A tryptophan sits among the strands of the binding site on this target, a DUF3085 domain-containing protein from Pectobacterium, sharing the surface with other aromatic rings, serines and acidic side chains. The binder is a 74-residue minibinder that meets it with two helices.

Target sequence: MIRLNKMELSDLSLSDYSVSSMTLSADHKTITLHADGATLFSINEMGDIFDSCDLIIESPNEIKISLYDHEEKKWMDNTVGDVLKDVCELLIDDDIFLRGFGLNTGMWMEIKILKPTDVTAILN

Starting binder: SGERREMKHRLREKLRQADILIRRFESGEIGAKFLDFIESILEDIISLIEALGEGEELKREAEAKLRRIRRLMQ

Backbone model:
Amino acid sequence: MIRLNKMELSDLSLSDYSVSSMTLSADHKTITLHADGATLFSINEMGDIFDSCDLIIESPNEIKISLYDHEEKKWMDNTVGDVLKDVCELLIDDDIFLRGFGLNTGMWMEIKILKPTDVTAILN
Amino acid sequence: SGERREMKHRLREKLRQADILIRRFESGEIGAKFLDFIESILEDIISLIEALGEGEELKREAEAKLRRIRRLMQ
């Protein structure tokens, strides 16, 4: 088990791993994403592989979930309620961007998590 | 150099993203409607390499892939 703080997350990749759950706590303060693996590039440029990752995101100002309409070439709200199937890109800055495919629609999806107060990852 | 470390992370993520999408397109898992996304990602990769000022071989590889994707979009 390795615990990563926000600054260490620039070495983390969740690309090509499936999302088994993404939950919002009852008080709406904590988002937890569980992925079935992770790759960490901190020491080894080829990356160290882990069997799971919990990405824990605290107190975001807002969560925006969008689907890309390939026919109209524009982003639309996730009114159909799709969820991430897998992660193809994780970017962590002041905001967090998760991009991948929607499980039900197969559409390109972006989850934008605005200005969380803290972000940590637990790798197993 | 937090900005440079962040740009290297973005590049790494974009390279992995491009590899995933190209692989899924070649296998038939995703179709031609995703070619504009692959194009955009390859353009982002080239821009990040130029901003970092290193990775000429990666840039040439990305440019070759971009030309191939653009031909497929015609």
């Amino acid at each position: 088990m390795i615990r990563l703080n926000k600054m260490e997350l620039s070495d983390l990749s969740l690309s090509d791993y499936s999302v088994s759950s993404m939950t919002l706590s009852a008080d709406h303060k904590t988002i937890t994403l569980h992925a079935d693996g992770a790759t960490l590039f901190s020491i080894n440029e080829m990356g160290d592989i882990f069997d799971s990752c919990d990405l824990i995101i605290e107190s975001p100002n807002e969560i925006k979930i969008s689907l890309y309409d390939h026919e109209e070439k524009k982003w639309m709200d996730n009114t159909v309620g799709d969820v991430l199937k897998d992660v193809c890109e994780l970017l962590i800055d002041d905001d967090i961007f998760l991009r991948g495919f929607g499980l039900n629609t197969g559409m390109w999806m972006e989850i934008k998590i605005l200005k969380p107060t803290d972000v940590t990852a637990i790798l197993n | 150099s937090g900005e440079r470390r962040e740009m290297k992370h973005r590049l790494r993520e974009k390279l992995r993203q491009a590899d995933i999408l190209i692989r899924r397109f070649e296998s038939g898992e995703i179709g031609a409607k995703f070619l504009d996304f692959i194009e955009s990602i390859l353009e982002d990769i080239i821009s990040l390499i130029e901003a970092l000022g290193e990775g000429e071989e990666l840039k040439r590889e990305a440019e070759a892939k971009l030309r191939r994707i653009r031909r497929l979009m015609q």

Every structure and binding outcome here comes from computation, not experiment. Each trial makes substitutions in the binder and is compared with the parent sequence, the best design so far.

What happens when Glu13Ile and Lys14Glu are made together in the first helix?

Predicted binding is reduced. In the parent sequence, Glu13 hydrogen-bonds to the target's Ser13, Ser15 and Leu90 backbone, while Lys14 forms a salt bridge with target Glu89. The variant cannot be placed reliably. Lost hydrogen bonds and repulsion from Glu89 are both plausible causes, and this trial cannot separate them.

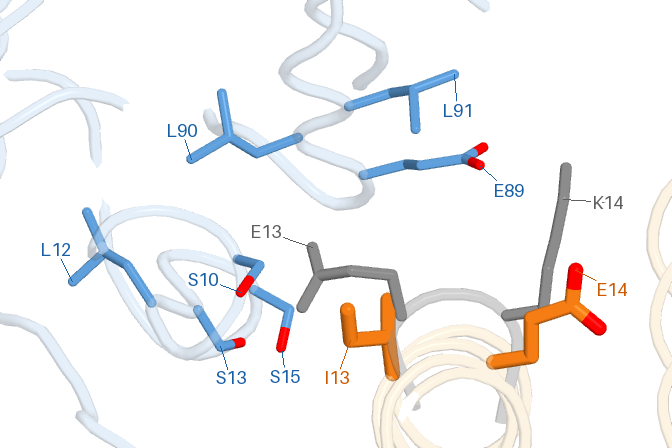
Glu13Ile and Lys14Glu near target Ser13, Ser15, Glu89 and Leu90, with old side chains gray, new ones orange and target residues blue. The close-ups each come from a single predicted structure, whose polar contacts are dashed; a bond that most other predictions lack is treated as absent in the text.

How does Asp36Glu fare in the second helix?

It underperforms in silico and is dropped. Binder Asp36 only grazes target Lys73, and glutamate keeps the charge while adding a methylene group. With no dependable model of the variant complex, the contacts do not explain the loss.

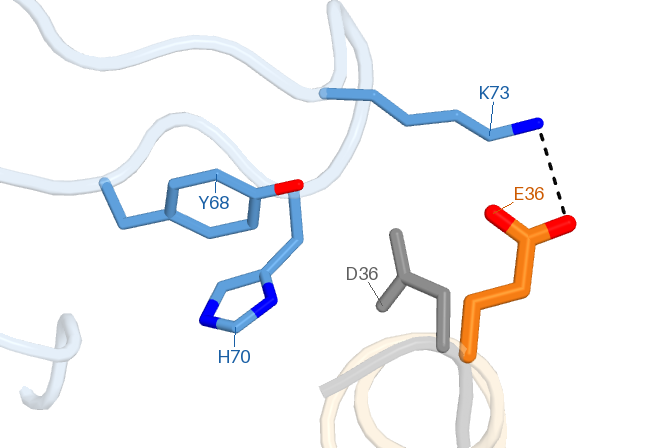
Asp36Glu beside target Tyr68, His70 and Lys73.

What does Phe37Val do, one position along?

Predicted affinity increases greatly, and this variant becomes the parent sequence. The phenylalanine lies against target His70 and Trp108, whereas valine meets Tyr68 and Trp108. On the first helix, binder Gln17 gains a hydrogen bond to target Glu89, and binder Leu21 reaches target Cys88 and Trp108. The smaller side chain may let both helices settle closer to the strands.

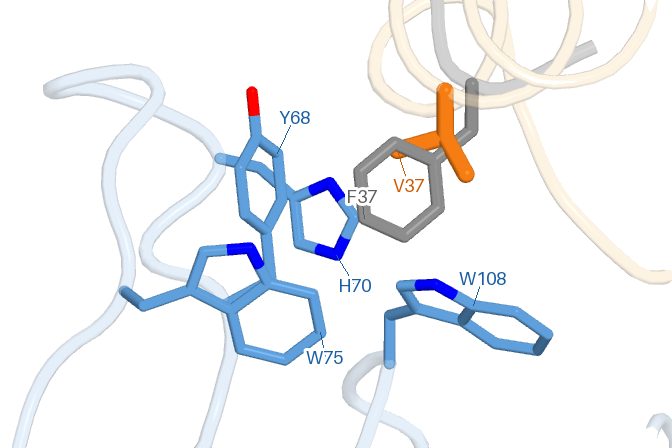
Phe37Val among target Tyr68, His70, Trp75 and Trp108.

What follows from Ile30Glu, in the loop between the helices?

The substitution is computed to be strongly unfavorable. Binder Ile30 rests against target Phe101, and the variant has no trustworthy bound arrangement. A carboxylate is costly to strip of water and probably makes a poor partner for that ring.

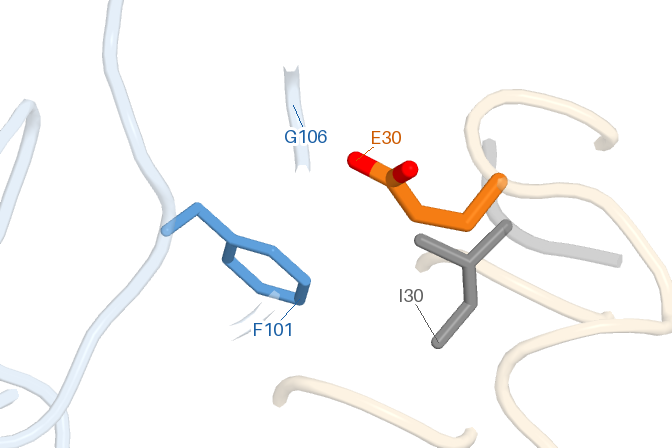
Ile30Glu near target Phe101 and Gly106.

How does position 36 respond to Asp36Val?

Predicted binding is sharply reduced. With Val37 in place, binder Asp36 hydrogen-bonds to target Tyr68 and touches Lys73. Valine offers neither a hydrogen-bonding side chain nor a charge to complement lysine, which may account for the result, although the variant's placement is uncertain. Glutamate's earlier showing suggests that length matters too.

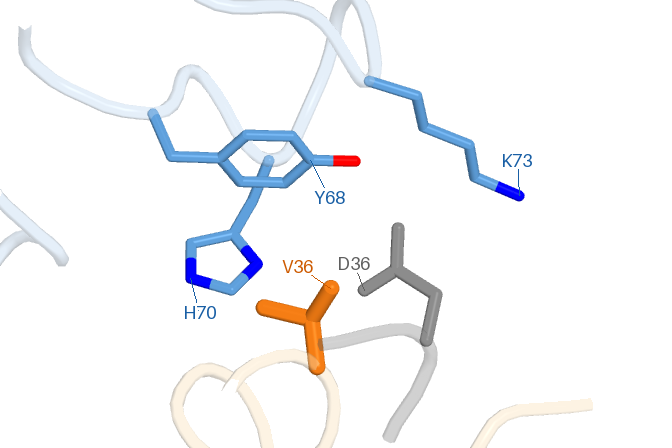
Asp36Val with target Tyr68, His70 and Lys73.

And if Arg24Ala is paired with Asp36Ser?

The pair underperforms badly in silico, leaving no reliable model of the complex. Binder Arg24, late in the first helix, forms salt bridges with target Asp16 and Asp86 and leans on Phe101. Alanine cannot supply those bridges, and serine lacks the reach and charge that aspartate presents to target Tyr68 and Lys73. Either substitution, or both, could be responsible.

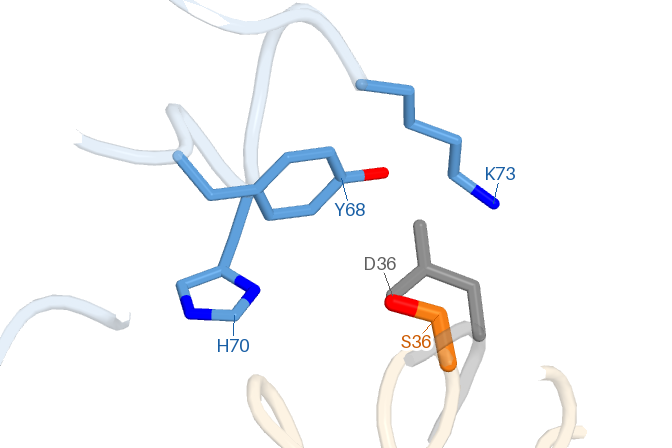
Asp36Ser next to target Tyr68, His70 and Lys73.

What is the effect of Arg16Leu in the first helix?

Predicted binding is improved, and the substitution joins Val37 in the parent sequence. Arginine hydrogen-bonds to target Ser13 and the Ser15 backbone and touches Phe41. Leucine gives up those bonds but stays against Ser15 and Phe41. A compact, helix-friendly hydrophobic residue may suit this spot better than a flexible charged one, whose hydrogen bonds must repay the cost of leaving water.

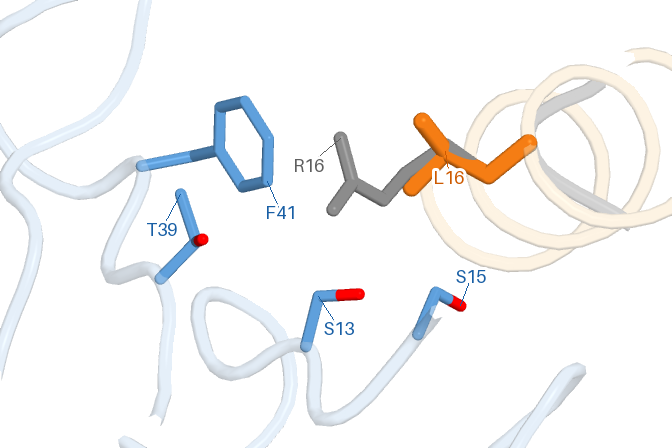
Arg16Leu beside target Ser13, Ser15 and Phe41.

What does Glu13Ile do alone?

It is predicted to be highly deleterious, so Glu13 stays. The variant cannot be positioned with confidence, but an isoleucine side chain has no way to hydrogen-bond to target Ser13, Ser15 or the Leu90 backbone. This polar network appears important even when binder Lys14 is left intact.

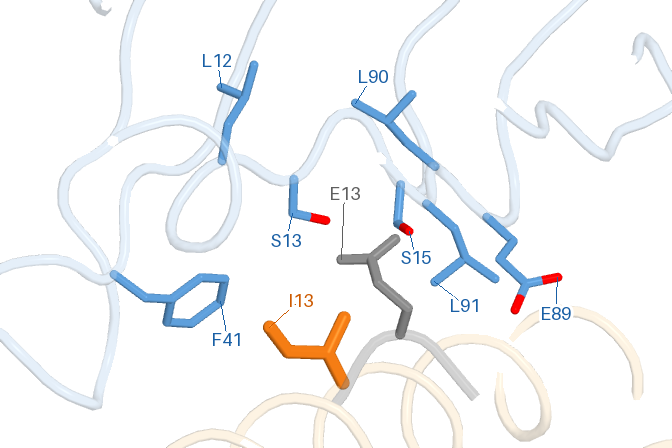
Glu13Ile, laid onto the earlier design's pose, near target Ser13, Ser15, Leu90 and Leu91.

How does Phe34Ala in the second helix compare?

Predicted affinity decreases steeply. The binder's ring nestles against target His70 and Phe101, and a methyl group would cover little of that aromatic surface. Lost packing is the likely cause, though the variant yields no credible bound structure to confirm it.

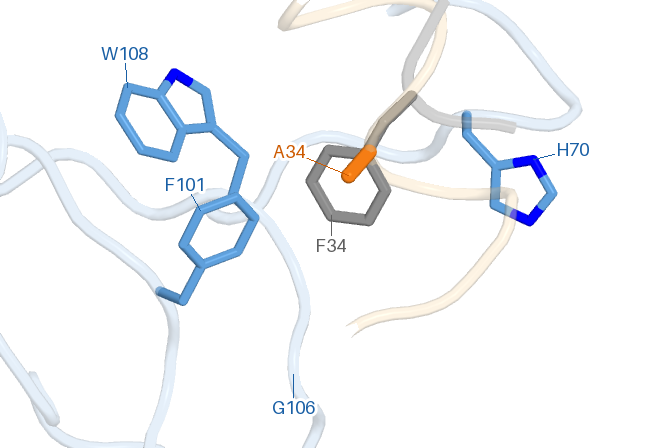
Phe34Ala among target His70, Phe101 and Trp108.

What comes of Arg24Asn?

It is computed to be very unfavorable, and its binding geometry is unresolved. Asparagine is polar but short and neutral, so it cannot replace the salt bridges to target Asp16 and Asp86. The position seems to need a long, positive side chain, which also fits the trial containing Arg24Ala.

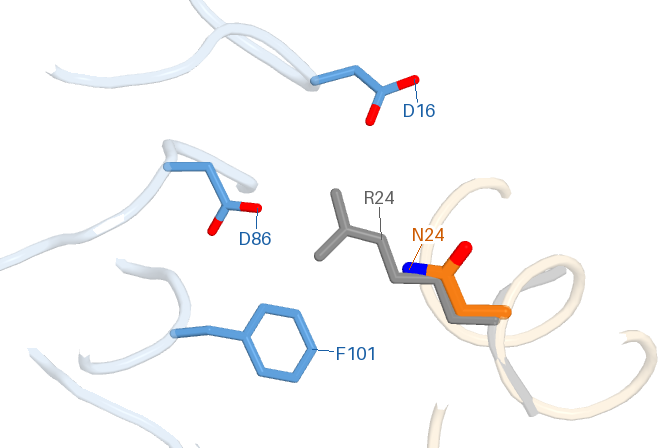
Arg24Asn, superimposed on the earlier design's pose, with target Asp16, Asp86 and Phe101.

What about Arg5Ala with Glu6Ala, early in the first helix?

Predicted binding is essentially unchanged, and the parent sequence is kept. Binder Arg5 hydrogen-bonds to target Ser10 and pairs with Asp11, while binder Glu6 sits near the like charge of target Asp93. Neither alanine makes a lasting contact. Losing an attraction may offset relieving a repulsion, or both may be minor.

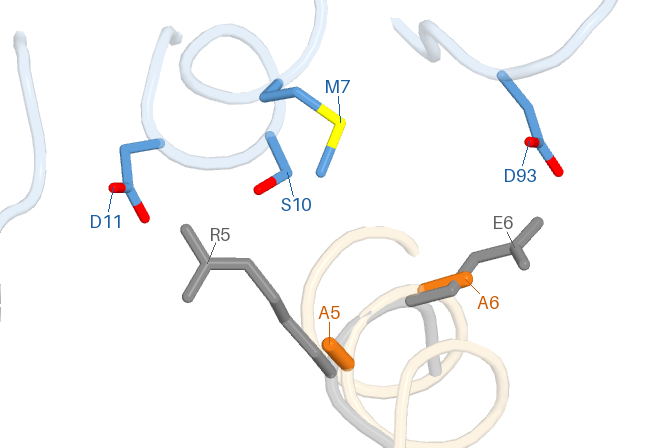
Arg5Ala and Glu6Ala near target Met7, Ser10, Asp11 and Asp93.

Where does Arg12Met lead?

It leads to a large decrease in predicted affinity. Methionine preserves this first-helix position's contact with target Phe41 but loses arginine's hydrogen bonds to the backbone of target Ser10 and Leu12. Binder Asp36 also parts from target Lys73. Unlike those of Arg16, the hydrogen bonds of binder Arg12 appear to be worth their cost.

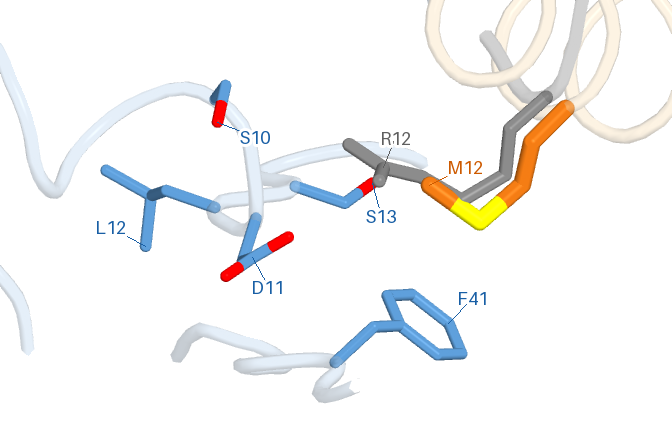
Arg12Met beside target Ser10, Leu12 and Phe41.

What happens when Glu6Arg reverses a charge?

The variant outperforms the parent sequence in silico and replaces it. Arg6 touches target Asp93 and forms a salt bridge with it, turning a likely repulsion into an attraction. Binder His9 gains contact with target Leu91 and a hydrogen bond to the Ile92 backbone. These gains seem to outweigh the lost contacts of binder Leu21 with target Cys88 and binder Asp36 with target Lys73.

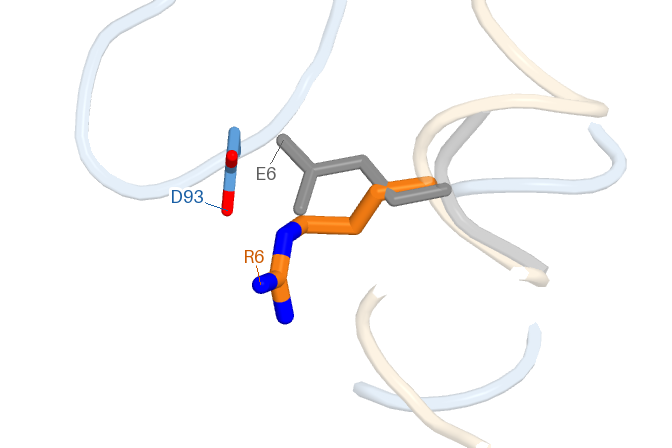
Glu6Arg and target Asp93.

How do Arg10Glu and Phe34Asp, one on each helix, perform together?

Predicted binding is greatly reduced. Position 10 touches target Leu91 with either side chain. Binder Phe34, by now contacting target His70, Phe101 and Trp108, gives way to an aspartate that only brushes Phe101. Binder Ile20 and Arg24 also lose touch with target Cys88 and Phe101, respectively. The missing ring is a plausible cause, given Phe34Ala, but Glu10 may contribute on this acidic surface.

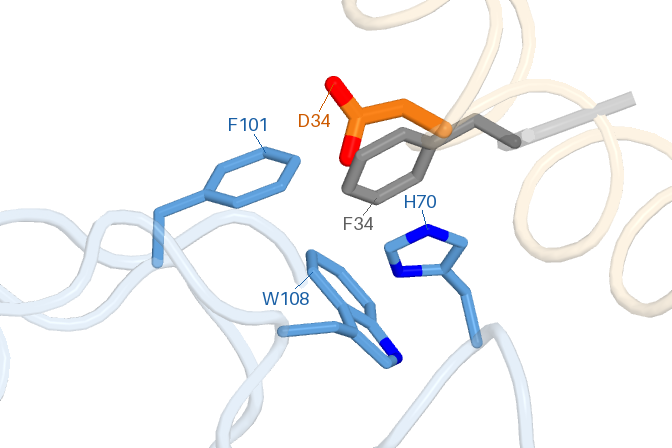
Phe34Asp among target His70, Phe101 and Trp108.

What does Ile30Met bring to the loop?

It is predicted to be strongly deleterious. Methionine still meets target Phe101, but other contacts disappear: binder His9 with target Leu91, binder Phe34 with target Trp108, and the hydrogen bond from binder Arg12 to the target's Leu12 backbone. Since glutamate also fares poorly here, isoleucine's branched shape may matter along with its hydrophobicity.

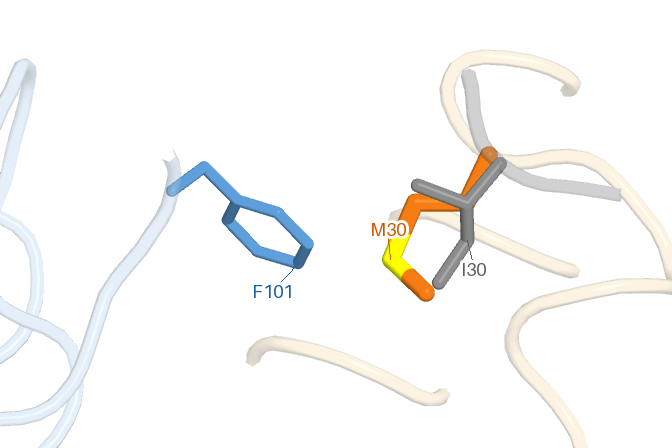
Ile30Met against target Phe101.

What results from Gln17Leu in the first helix with Lys33Glu in the second?

The pair is predicted to be beneficial, and both are kept. Leu17 retains glutamine's contacts with target Cys88, Glu89 and Trp108, without the hydrogen bond to Glu89. Glu33, like lysine, touches target His70 and bonds to it through the backbone. Binder Glu13 and Asp36 lose their respective hydrogen bonds to target Ser15 and Tyr68, and binder Leu21 leaves target Trp108. Leucine may suit the tryptophan's nonpolar surroundings, but the contacts do not explain the gain, and neither substitution can take sole credit.

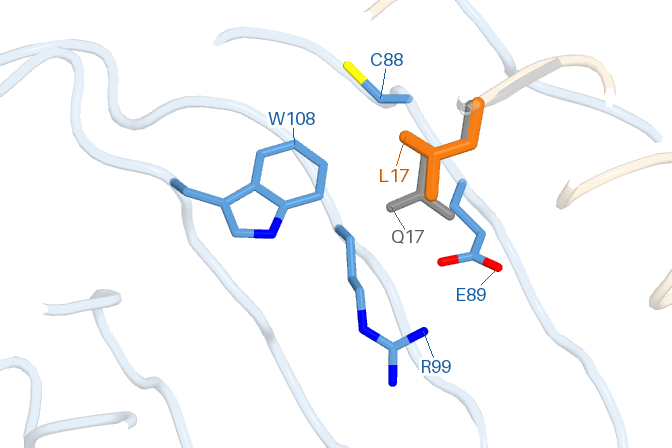
Gln17Leu near target Cys88, Glu89, Arg99 and Trp108.

Which design comes out best overall?

The one carrying Glu6Arg, Arg16Leu, Gln17Leu, Lys33Glu and Phe37Val far outperforms the starting binder in silico, and its interface is modelled with confidence.

Final binder: SGERRRMKHRLREKLLLADILIRRFESGEIGAEFLDVIESILEDIISLIEALGEGEELKREAEAKLRRIRRLMQ

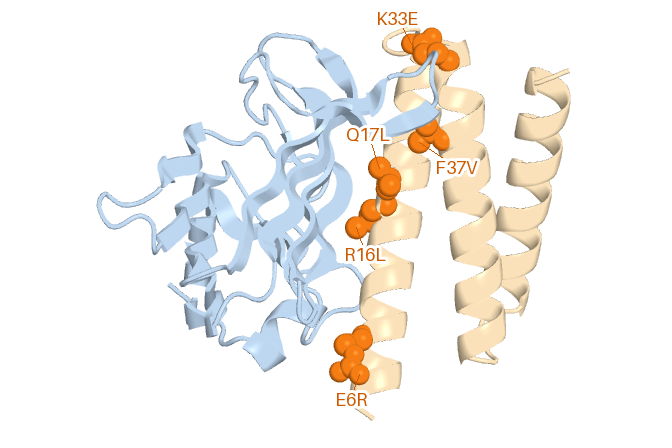
The whole final complex, with the target pale blue, the binder pale orange and side chains that differ from the start as orange spheres.

So what does this target want from a binder?

The predictions favor polar anchors along the binder's first helix: Arg12 for the target backbone around Ser10, Glu13 for target Ser13 and the Leu90 backbone, Arg24 for target Asp16 and Asp86, and Arg6 for target Asp93. They also favor well-fitted hydrophobic side chains: Leu16 by target Ser15, Ile30 and Phe34 around target Phe101, and a small Val37 by target Tyr68. Binder Leu17, beside target Trp108, is supported only in combination with Glu33, and aspartate is the preferred residue among those tried at binder position 36.

The same predictions argue against removing the anchors at binder positions 12, 13 and 24, restoring a bulky ring at 37, losing the ring at 34, or putting glutamate or methionine at 30.